Side-chain substitutions in a minibinder against Hypoxic response protein 1

This site on Hypoxic response protein 1, from Clostridia, poses a problem of mixed chemistry. Leucines, an isoleucine and a tyrosine lie alongside arginines and a glutamate, so a binder has to cover nonpolar surface while leaving charged groups either solvated or paired. The binder here is a 69-residue minibinder that meets the site mainly with its third strand and first helix.

The target sequence is: MLARDIMTTNVITITPSARIYELTRLLAEKQISGVPVCDGDNHVVGIVGEADLLGLVNGHLVRDIMSQPVIGVDAEDPVEKVAAILHEKRIKRVPVYSNGRLVGIISRADIVAAMARENK

The starting binder sequence is: HSEEDDSWRVSKVLPDGSALVEMLILGKVYPIIMPSSNGELSEETKKFLRFLMRVMRRVYIKKLEEEQQ

This is the structural model for those sequences.
């Protein structure tokens, strides 16, 4: 089972210059808990989610609360490698790349759901 | 604590007319910059601020639950 088999492919992103209230509106409207932060054509500079909102004391822009450095995976990576990265780095989600392009996102929930299907 | 103990106030008007709002959530203060008309928040902005505070409360409670495991 590969990262591409379990990833969310309609990747919603936000810019680092966005205000934090814009982030929370986006997460609510799209019914998601985190997104990659991109500063241009498919260039991921961070990851931000609902858990990062507790970091509002650090500033008022997405770049002020987002997680760095960005740790990503390749679409061809085995799911077991993705799970190990999420656990070892204590992160909740990773961007997925194919040929240097952002093609998806995988959360811990996606790993849990995929492993539950496999064990059946 | 309950949501009824959560509150917010405008603490400062910034040079561009936006408001620095201090949110009290579960005994902790979180600053956020909100759109305003020289410190006056629209009803839409107030509704959104209350929504944001509910989200942050949920996140904080979830964080506390994870730390106890």
């Amino acid at each position: 089972m590969l990262a591409r088999d379990i990833m969310t492919t309609n990747v919603i992103t936000i810019t680092p210059s966005a205000r934090i209230y814009e982030l929370t509106r986006l997460l609510a409207e799209k019914q998601i808990s985190g997104v990659p932060v991109c500063d241009g054509d498919n260039h991921v500079v961070g990851i931000v989610g609902e858990a990062d909102l507790l970091g509002l004391v650090n500033g008022h822009l997405v770049r002020d609360i987002m997680s760095q450095p960005v740790i990503g995976v390749d679409a061809e990576d085995p799911v077991e490698k993705v799970a190990a990265i999420l656990h070892e780095k204590r992160i909740k989600r990773v961007p997925v790349y194919s040929n240097g392009r952002l093609v998806g996102i995988i959360s811990r929930a996606d790993i849990v759901a995929a492993m539950a299907r496999e064990n059946k | 604590h309950s949501e009824e103990d959560d509150s917010w106030r405008v603490s400062k008007v910034l040079p561009d007319g936006s408001a620095l709002v201090e949110m009290l959530i579960l005994g902790k203060v979180y600053p956020i910059i909100m759109p305003s008309s020289n410190g006056e928040l629209s009803e839409e902005t107030k509704k959104f601020l209350r929504f944001l505070m509910r989200v942050m409360r949920r996140v904080y409670i979830k964080k506390l639950e994870e730390e106890q495991q």

Every structure and outcome described here is computed, and none has been confirmed by experiment. Each mutant is made from, and compared with, the parent sequence, meaning the best design up to that point.

The F51L mutant is predicted to bind on par with the parent sequence. On the binder's helix, F51 rests against target A28, whereas the leucine leans toward target T24. Binder I32 and V55 also pick up target I20 and L53, respectively. The nonpolar packing seems to be rearranged without net benefit, and F51 stays.

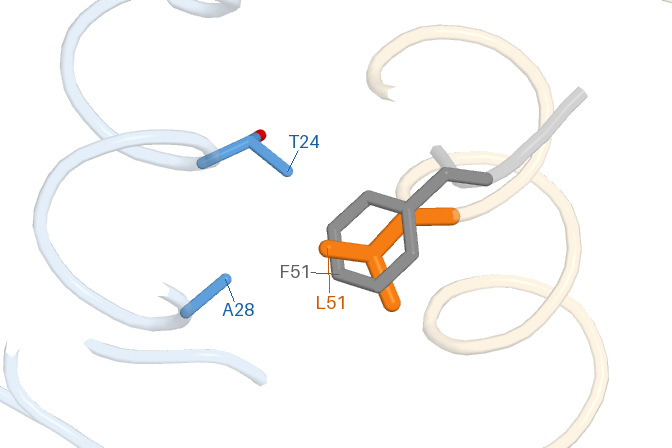
F51L beside target T24 and A28, with the old side chain in gray, the new one in orange and target residues in blue. Only one of the repeated predictions is pictured each time, with dashes for its possible hydrogen bonds; the description keeps to bonds found in a majority of the models.

With Y60A, the modelled result is about as tight a binder as the parent. Tyrosine and alanine at this helix position both touch target L54, and binder M56 now reaches that leucine too. The aromatic ring appears dispensable, perhaps because the methionine compensates, but the substitution is not kept.

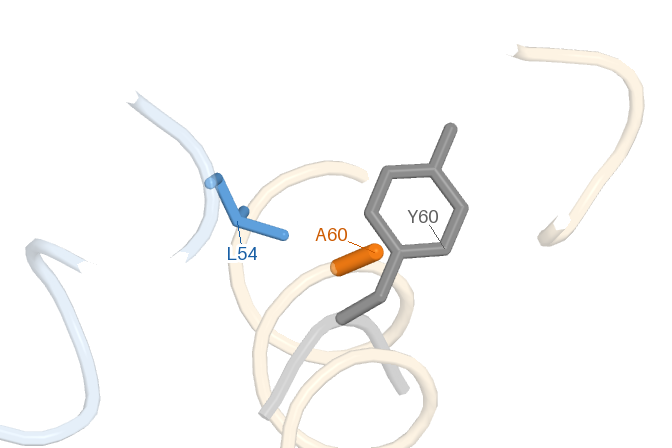
Y60A beside target L54.

It seems from the prediction that Y30I binds less strongly than the parent. Y30, on the binder's third strand, lies against target L54. The mutant cannot be placed reliably, so its contacts are unknown. A branched isoleucine may be a poor replacement for the broad face of a ring, and the tyrosine stays.

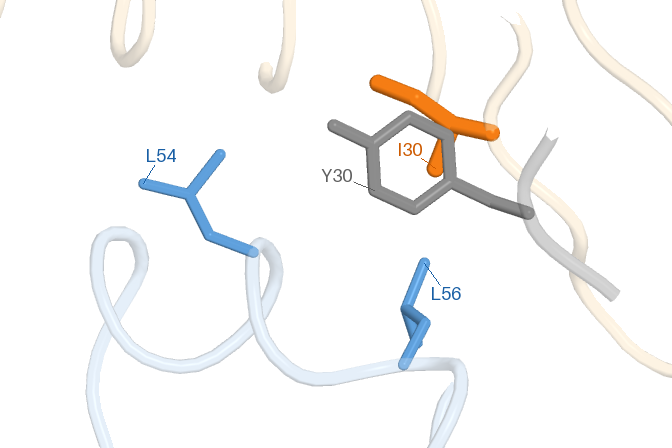
Y30I with target L54 and L56.

The F48D mutant is expected to bind more strongly than the parent. The phenylalanine, on the helix, lies across target T24 and R25, while the aspartate forms a salt bridge with R25. Elsewhere, binder V55 gains target L53, and binder D16 loses its salt bridge to target R19. Pairing the charge of target R25 is apparently worth more than covering it with a ring. This mutant becomes the parent sequence.

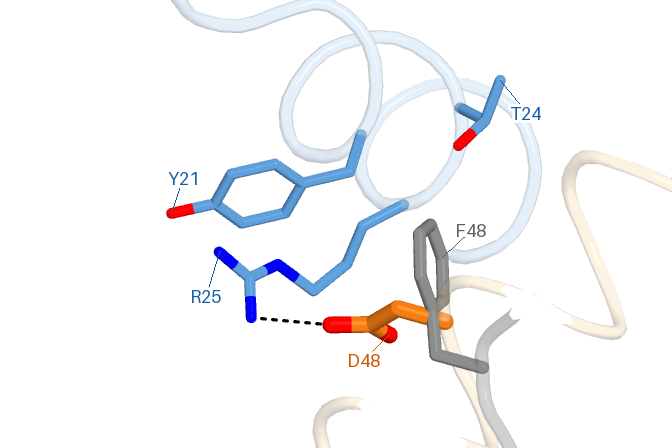
F48D with target Y21, T24 and R25.

Combining Y30M, I33M and V59R gives a far looser binder in the prediction. In the parent, strand residues Y30 and I33 meet target L54 and H60, and helix residue V59 sits against target E50, A51 and L54. No dependable arrangement emerges for the mutant. Arginine might in principle pair with the glutamate, but it could also be too long for this spot, and its effect cannot be separated from the strand changes. None is kept.

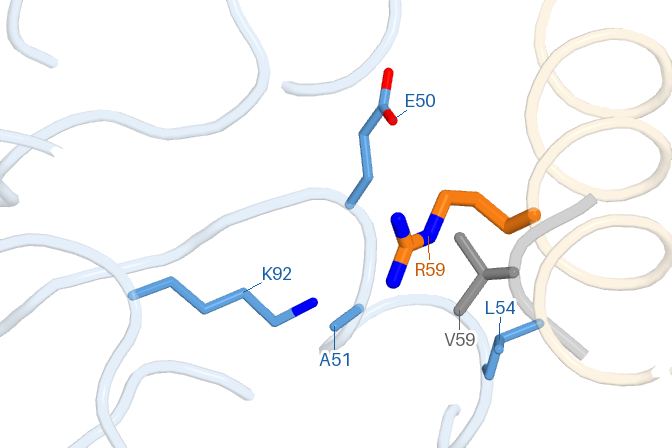
V59R with target E50, A51, L54 and K92.

The mutant carrying E44V, R58K and Y60F appears, as modelled, to bind about as strongly as the parent. All three positions are on the helix. E44 only grazes target R25, and the valine finds no steady partner. Lysine preserves the salt bridge from position 58 to target E50, and phenylalanine preserves the packing from position 60 onto target L54. The interface chemistry is much the same, and the parent is retained.

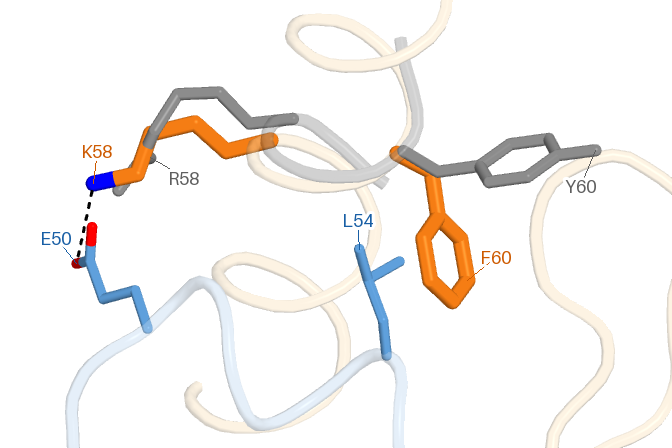
R58K and Y60F with target E50 and L54.

L52D is predicted to show weaker binding than the parent. This helix leucine contacts target T24 and L53. The aspartate still touches T24 and even hydrogen bonds to it, but no longer reaches L53. Stripping water from a carboxylate is costly, and a hydrogen bond to a neutral threonine probably does not repay it. The substitution is dropped.

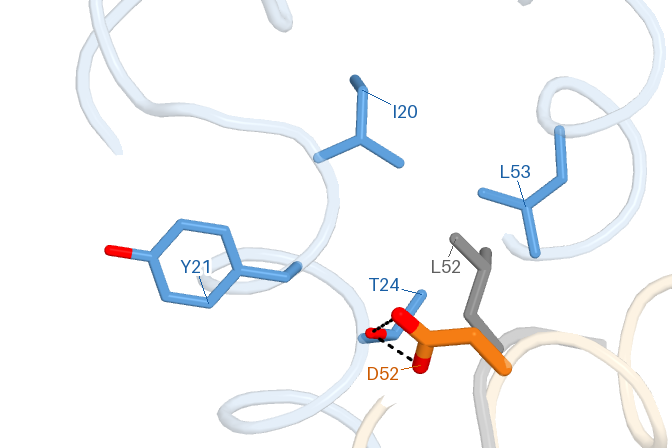
L52D with target I20, Y21, T24 and L53.

For M34I, M56Y and V59A together, the computed result is a looser binder. In the parent, strand residue M34 lies on target Y21, while on the helix M56 meets target L53 and L56, and V59 meets target E50, A51 and L54. The mutant's position on the target is uncertain. A rigid tyrosine may fit among leucines less easily than a flexible methionine, but no one substitution can be blamed, and the set is discarded.

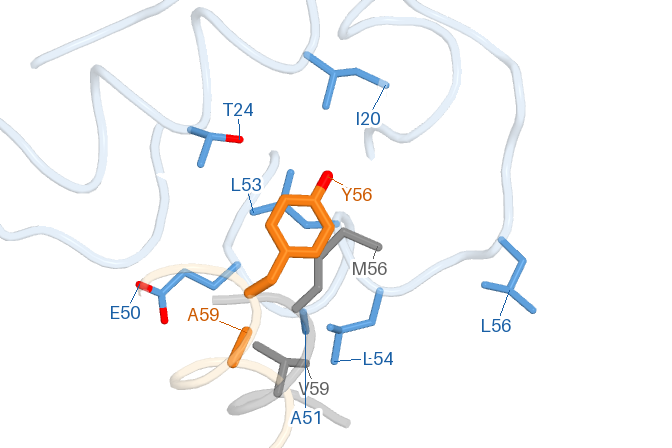
M56Y and V59A with target residues including E50, A51, L53, L54 and L56.

The model suggests that Y30S with R58H binds less strongly than the parent. Serine loses the tyrosine's hold on target L54 and makes no lasting contact. Histidine, shorter than arginine and mostly neutral, only brushes target E50 where there was a salt bridge. Either loss could account for the result, and a new contact between binder V55 and target T24 does not make up the difference. The parent stands.

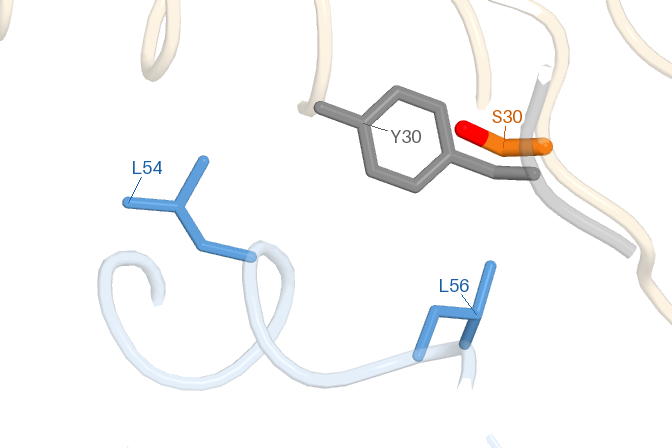
Y30S with target L54 and L56.

The I32M and D48G double mutant is expected to bind far more weakly. In the parent, strand residue I32 nestles against target I20 and L56, and D48 pairs with target R25. The mutant has no trustworthy bound structure. Glycine necessarily removes that salt bridge and tends to destabilize a helix, while methionine lacks the branching that suits a strand. Both may contribute, and neither is kept.

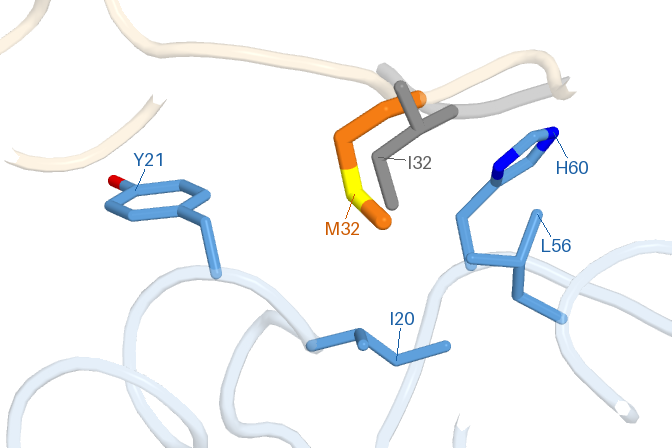
I32M with target I20, Y21, L56 and H60.

Pairing P35Y with L52Y yields a much looser predicted binder. P35, in a binder loop, rests on target Y21, and L52 contacts target T24 and L53. Where the tyrosines would sit is unresolved. Crowding is a reasonable guess, as is loss of the proline's restraint on the loop. The parent is unchanged.

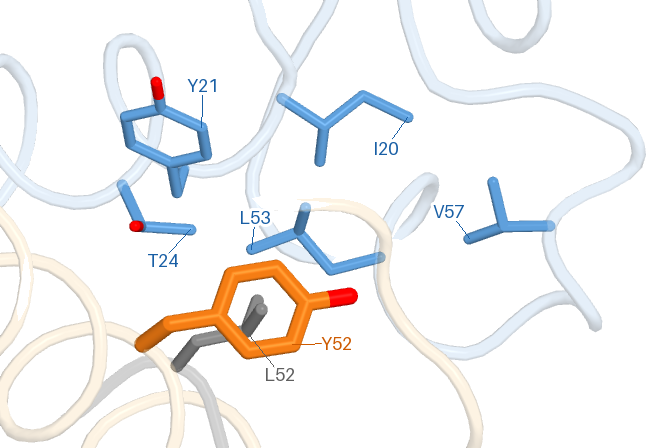
L52Y with target I20, Y21, T24, L53 and V57.

It seems that Y30E with M34V binds far less strongly in the model. These strand substitutions remove the ring that covers target L54 and shorten the side chain that reaches target Y21. The prediction settles on no clear complex. A charge facing leucine is plausibly unfavorable, in keeping with the other replacements of binder Y30, although M34V may share the responsibility. Both are set aside.

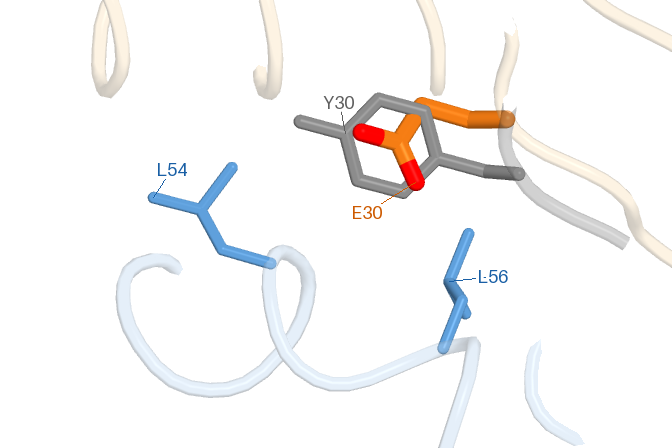
Y30E with target L54 and L56.

The mutant with I33N, F51Y and V55A is predicted to show stronger binding than the parent. On the strand, I33 packs against target H60, whereas asparagine only skims H60 and target Y21. On the helix, the ring at 51 shifts from target T24 and A28 to R25 and A28. Alanine at 55 keeps target E50 but gives up target L53, as does binder L52. These mostly lighter contacts do not readily explain the gain. Tyrosine may suit the arginine's polar surroundings, and alanine may let the helix settle more comfortably. All three substitutions enter the parent sequence.

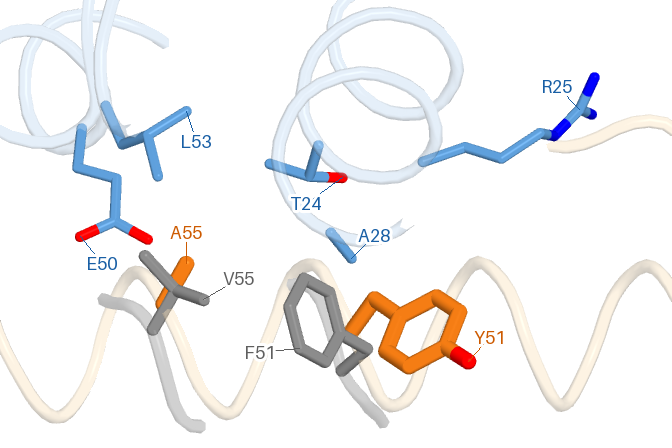
F51Y and V55A with target T24, R25, A28, E50 and L53.

With A55M, the result is a looser binder by computation. Alanine touches just target E50, while methionine extends to target T24, L27 and L53 as well, and binder I32 gains target I20. More contact is evidently no guarantee of a better fit. The longer side chain may wedge the helix away from its preferred position, and A55 stays.

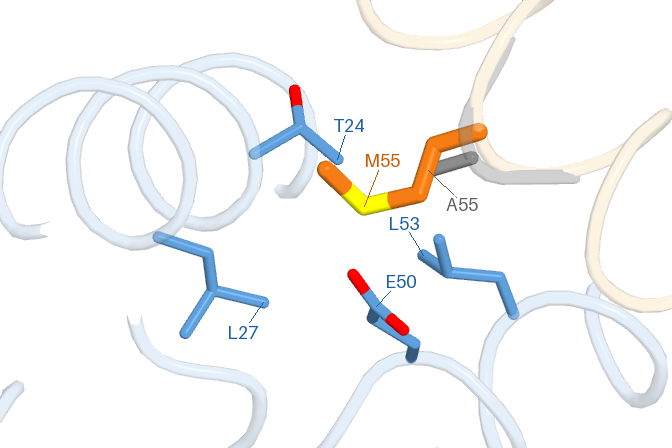
A55M with target T24, L27, E50 and L53.

N33W appears in the prediction to bind less strongly than the parent. Where the asparagine only lightly touches target Y21 and H60, tryptophan both lies against H60 and hydrogen bonds to it. The contacts do not explain the loss, though so large a ring may be awkward on this part of the strand. N33 is retained.

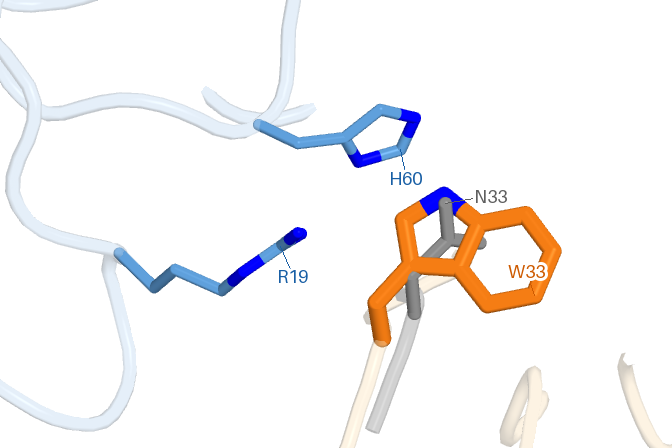
N33W with target R19 and H60.

The combination of I32V, P35A and A55L is expected to bind more weakly. Position 32 trades a glancing contact with target H60 for one with target I20, and alanine at 35 keeps little of the proline's packing on target Y21. Leucine at 55 adds target T24 and L53 to its contact with E50. Binder P31 and L52 also gain target V57 and I20, respectively, and binder N33 hydrogen bonds to target R19. The resemblance to A55M suggests that bulk at 55 is again a burden, but losing the proline could matter too. None is carried forward.

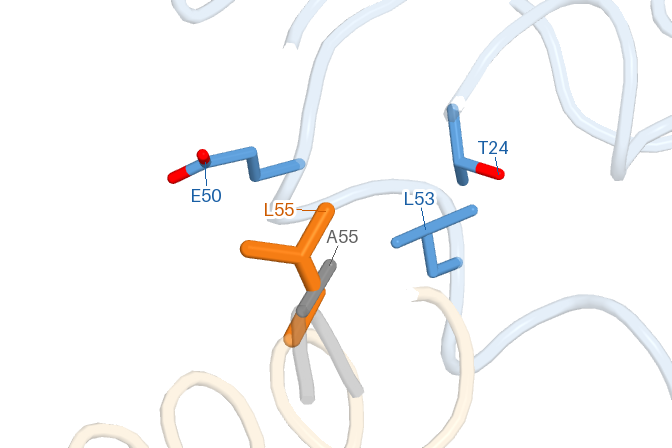
A55L with target T24, E50 and L53.

Together, L52A and V59A give a tighter predicted binder than the parent. Both helix alanines remain in contact, A52 with target T24 and A59 with target E50 and L54, though target A51 is released. On the strand, binder P31 gains target V57, and binder I32 gains target I20 and Y21. Trimming the helix face may allow the strand to seat better. V59A also appeared in a weaker mutant, with different partners and a different parent, which shows how little a combined result says about any one member. The pair joins the parent sequence.

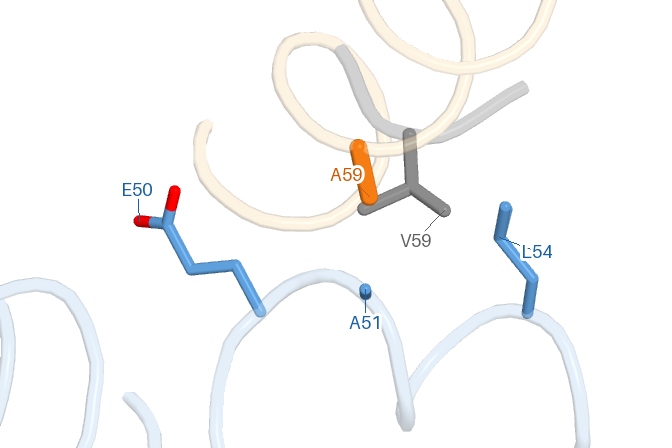
V59A with target E50, A51 and L54.

The model indicates that I32M, M56W and A59M together bind far less strongly. In the parent, I32 meets target I20 and Y21, M56 lies among target L53, L54 and L56, and A59 faces target E50 and L54. The mutant's contacts cannot be assigned with confidence. Longer or bulkier side chains probably overfill an already close interface, and the parent is kept.

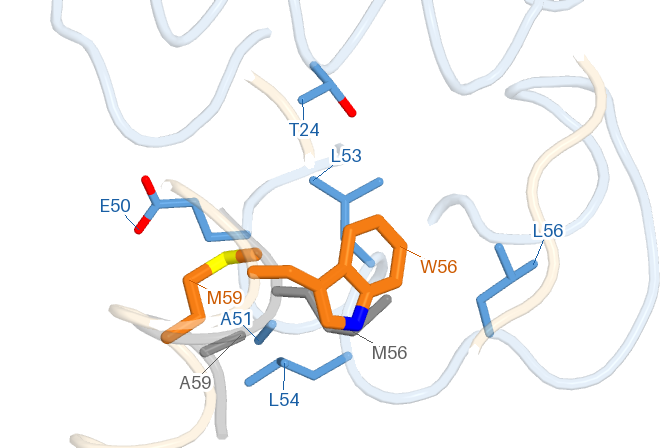
M56W and A59M with target T24, E50, A51, L53, L54 and L56.

The best design overall therefore carries I33N, F48D, F51Y, L52A, V55A and V59A. Its interface is modelled with confidence, and it is predicted to bind far better than the starting design.

Its sequence is: HSEEDDSWRVSKVLPDGSALVEMLILGKVYPINMPSSNGELSEETKKDLRYAMRAMRRAYIKKLEEEQQ

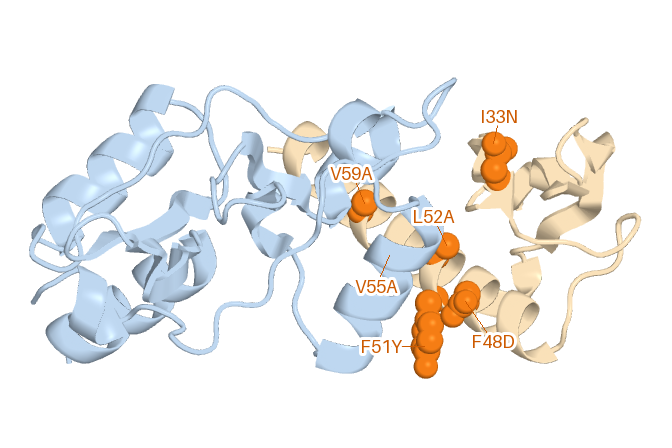
The whole final complex, with the target in pale blue, the binder in pale orange and side chains that differ from the start as orange spheres.

The predictions favor a binder that covers the target's nonpolar surface and pairs the charges beside it. Binder Y30, M56, Y60 and K63 gather around target L54, with M56 also reaching target L53 and L56. The tyrosine at 30 seems worth preserving, whereas 60 tolerates phenylalanine or alanine. Along the strand and following loop, binder P31 covers target L56 and V57, and binder I32, M34 and P35 surround target Y21, although these positions were never changed alone. Binder N33 offers a modest polar partner to target H60, and binder Y51 lies against target R25 and A28. For the charges, the favored arrangement is aspartate at 48 opposite target R25, and arginine or lysine at 58 opposite target E50.

On the helix face, the predictions favor small side chains, with alanine at 52, 55 and 59. The evidence is most direct at 55, since the other two alanines arrived together. They disfavor a carboxylate at 52, tryptophan at 33, loss of the ring at 30 and long side chains at 55, even when these add contacts. Large rings at 52 or 56 and long side chains at 59 also look best avoided, though they were seen only in combination with other substitutions.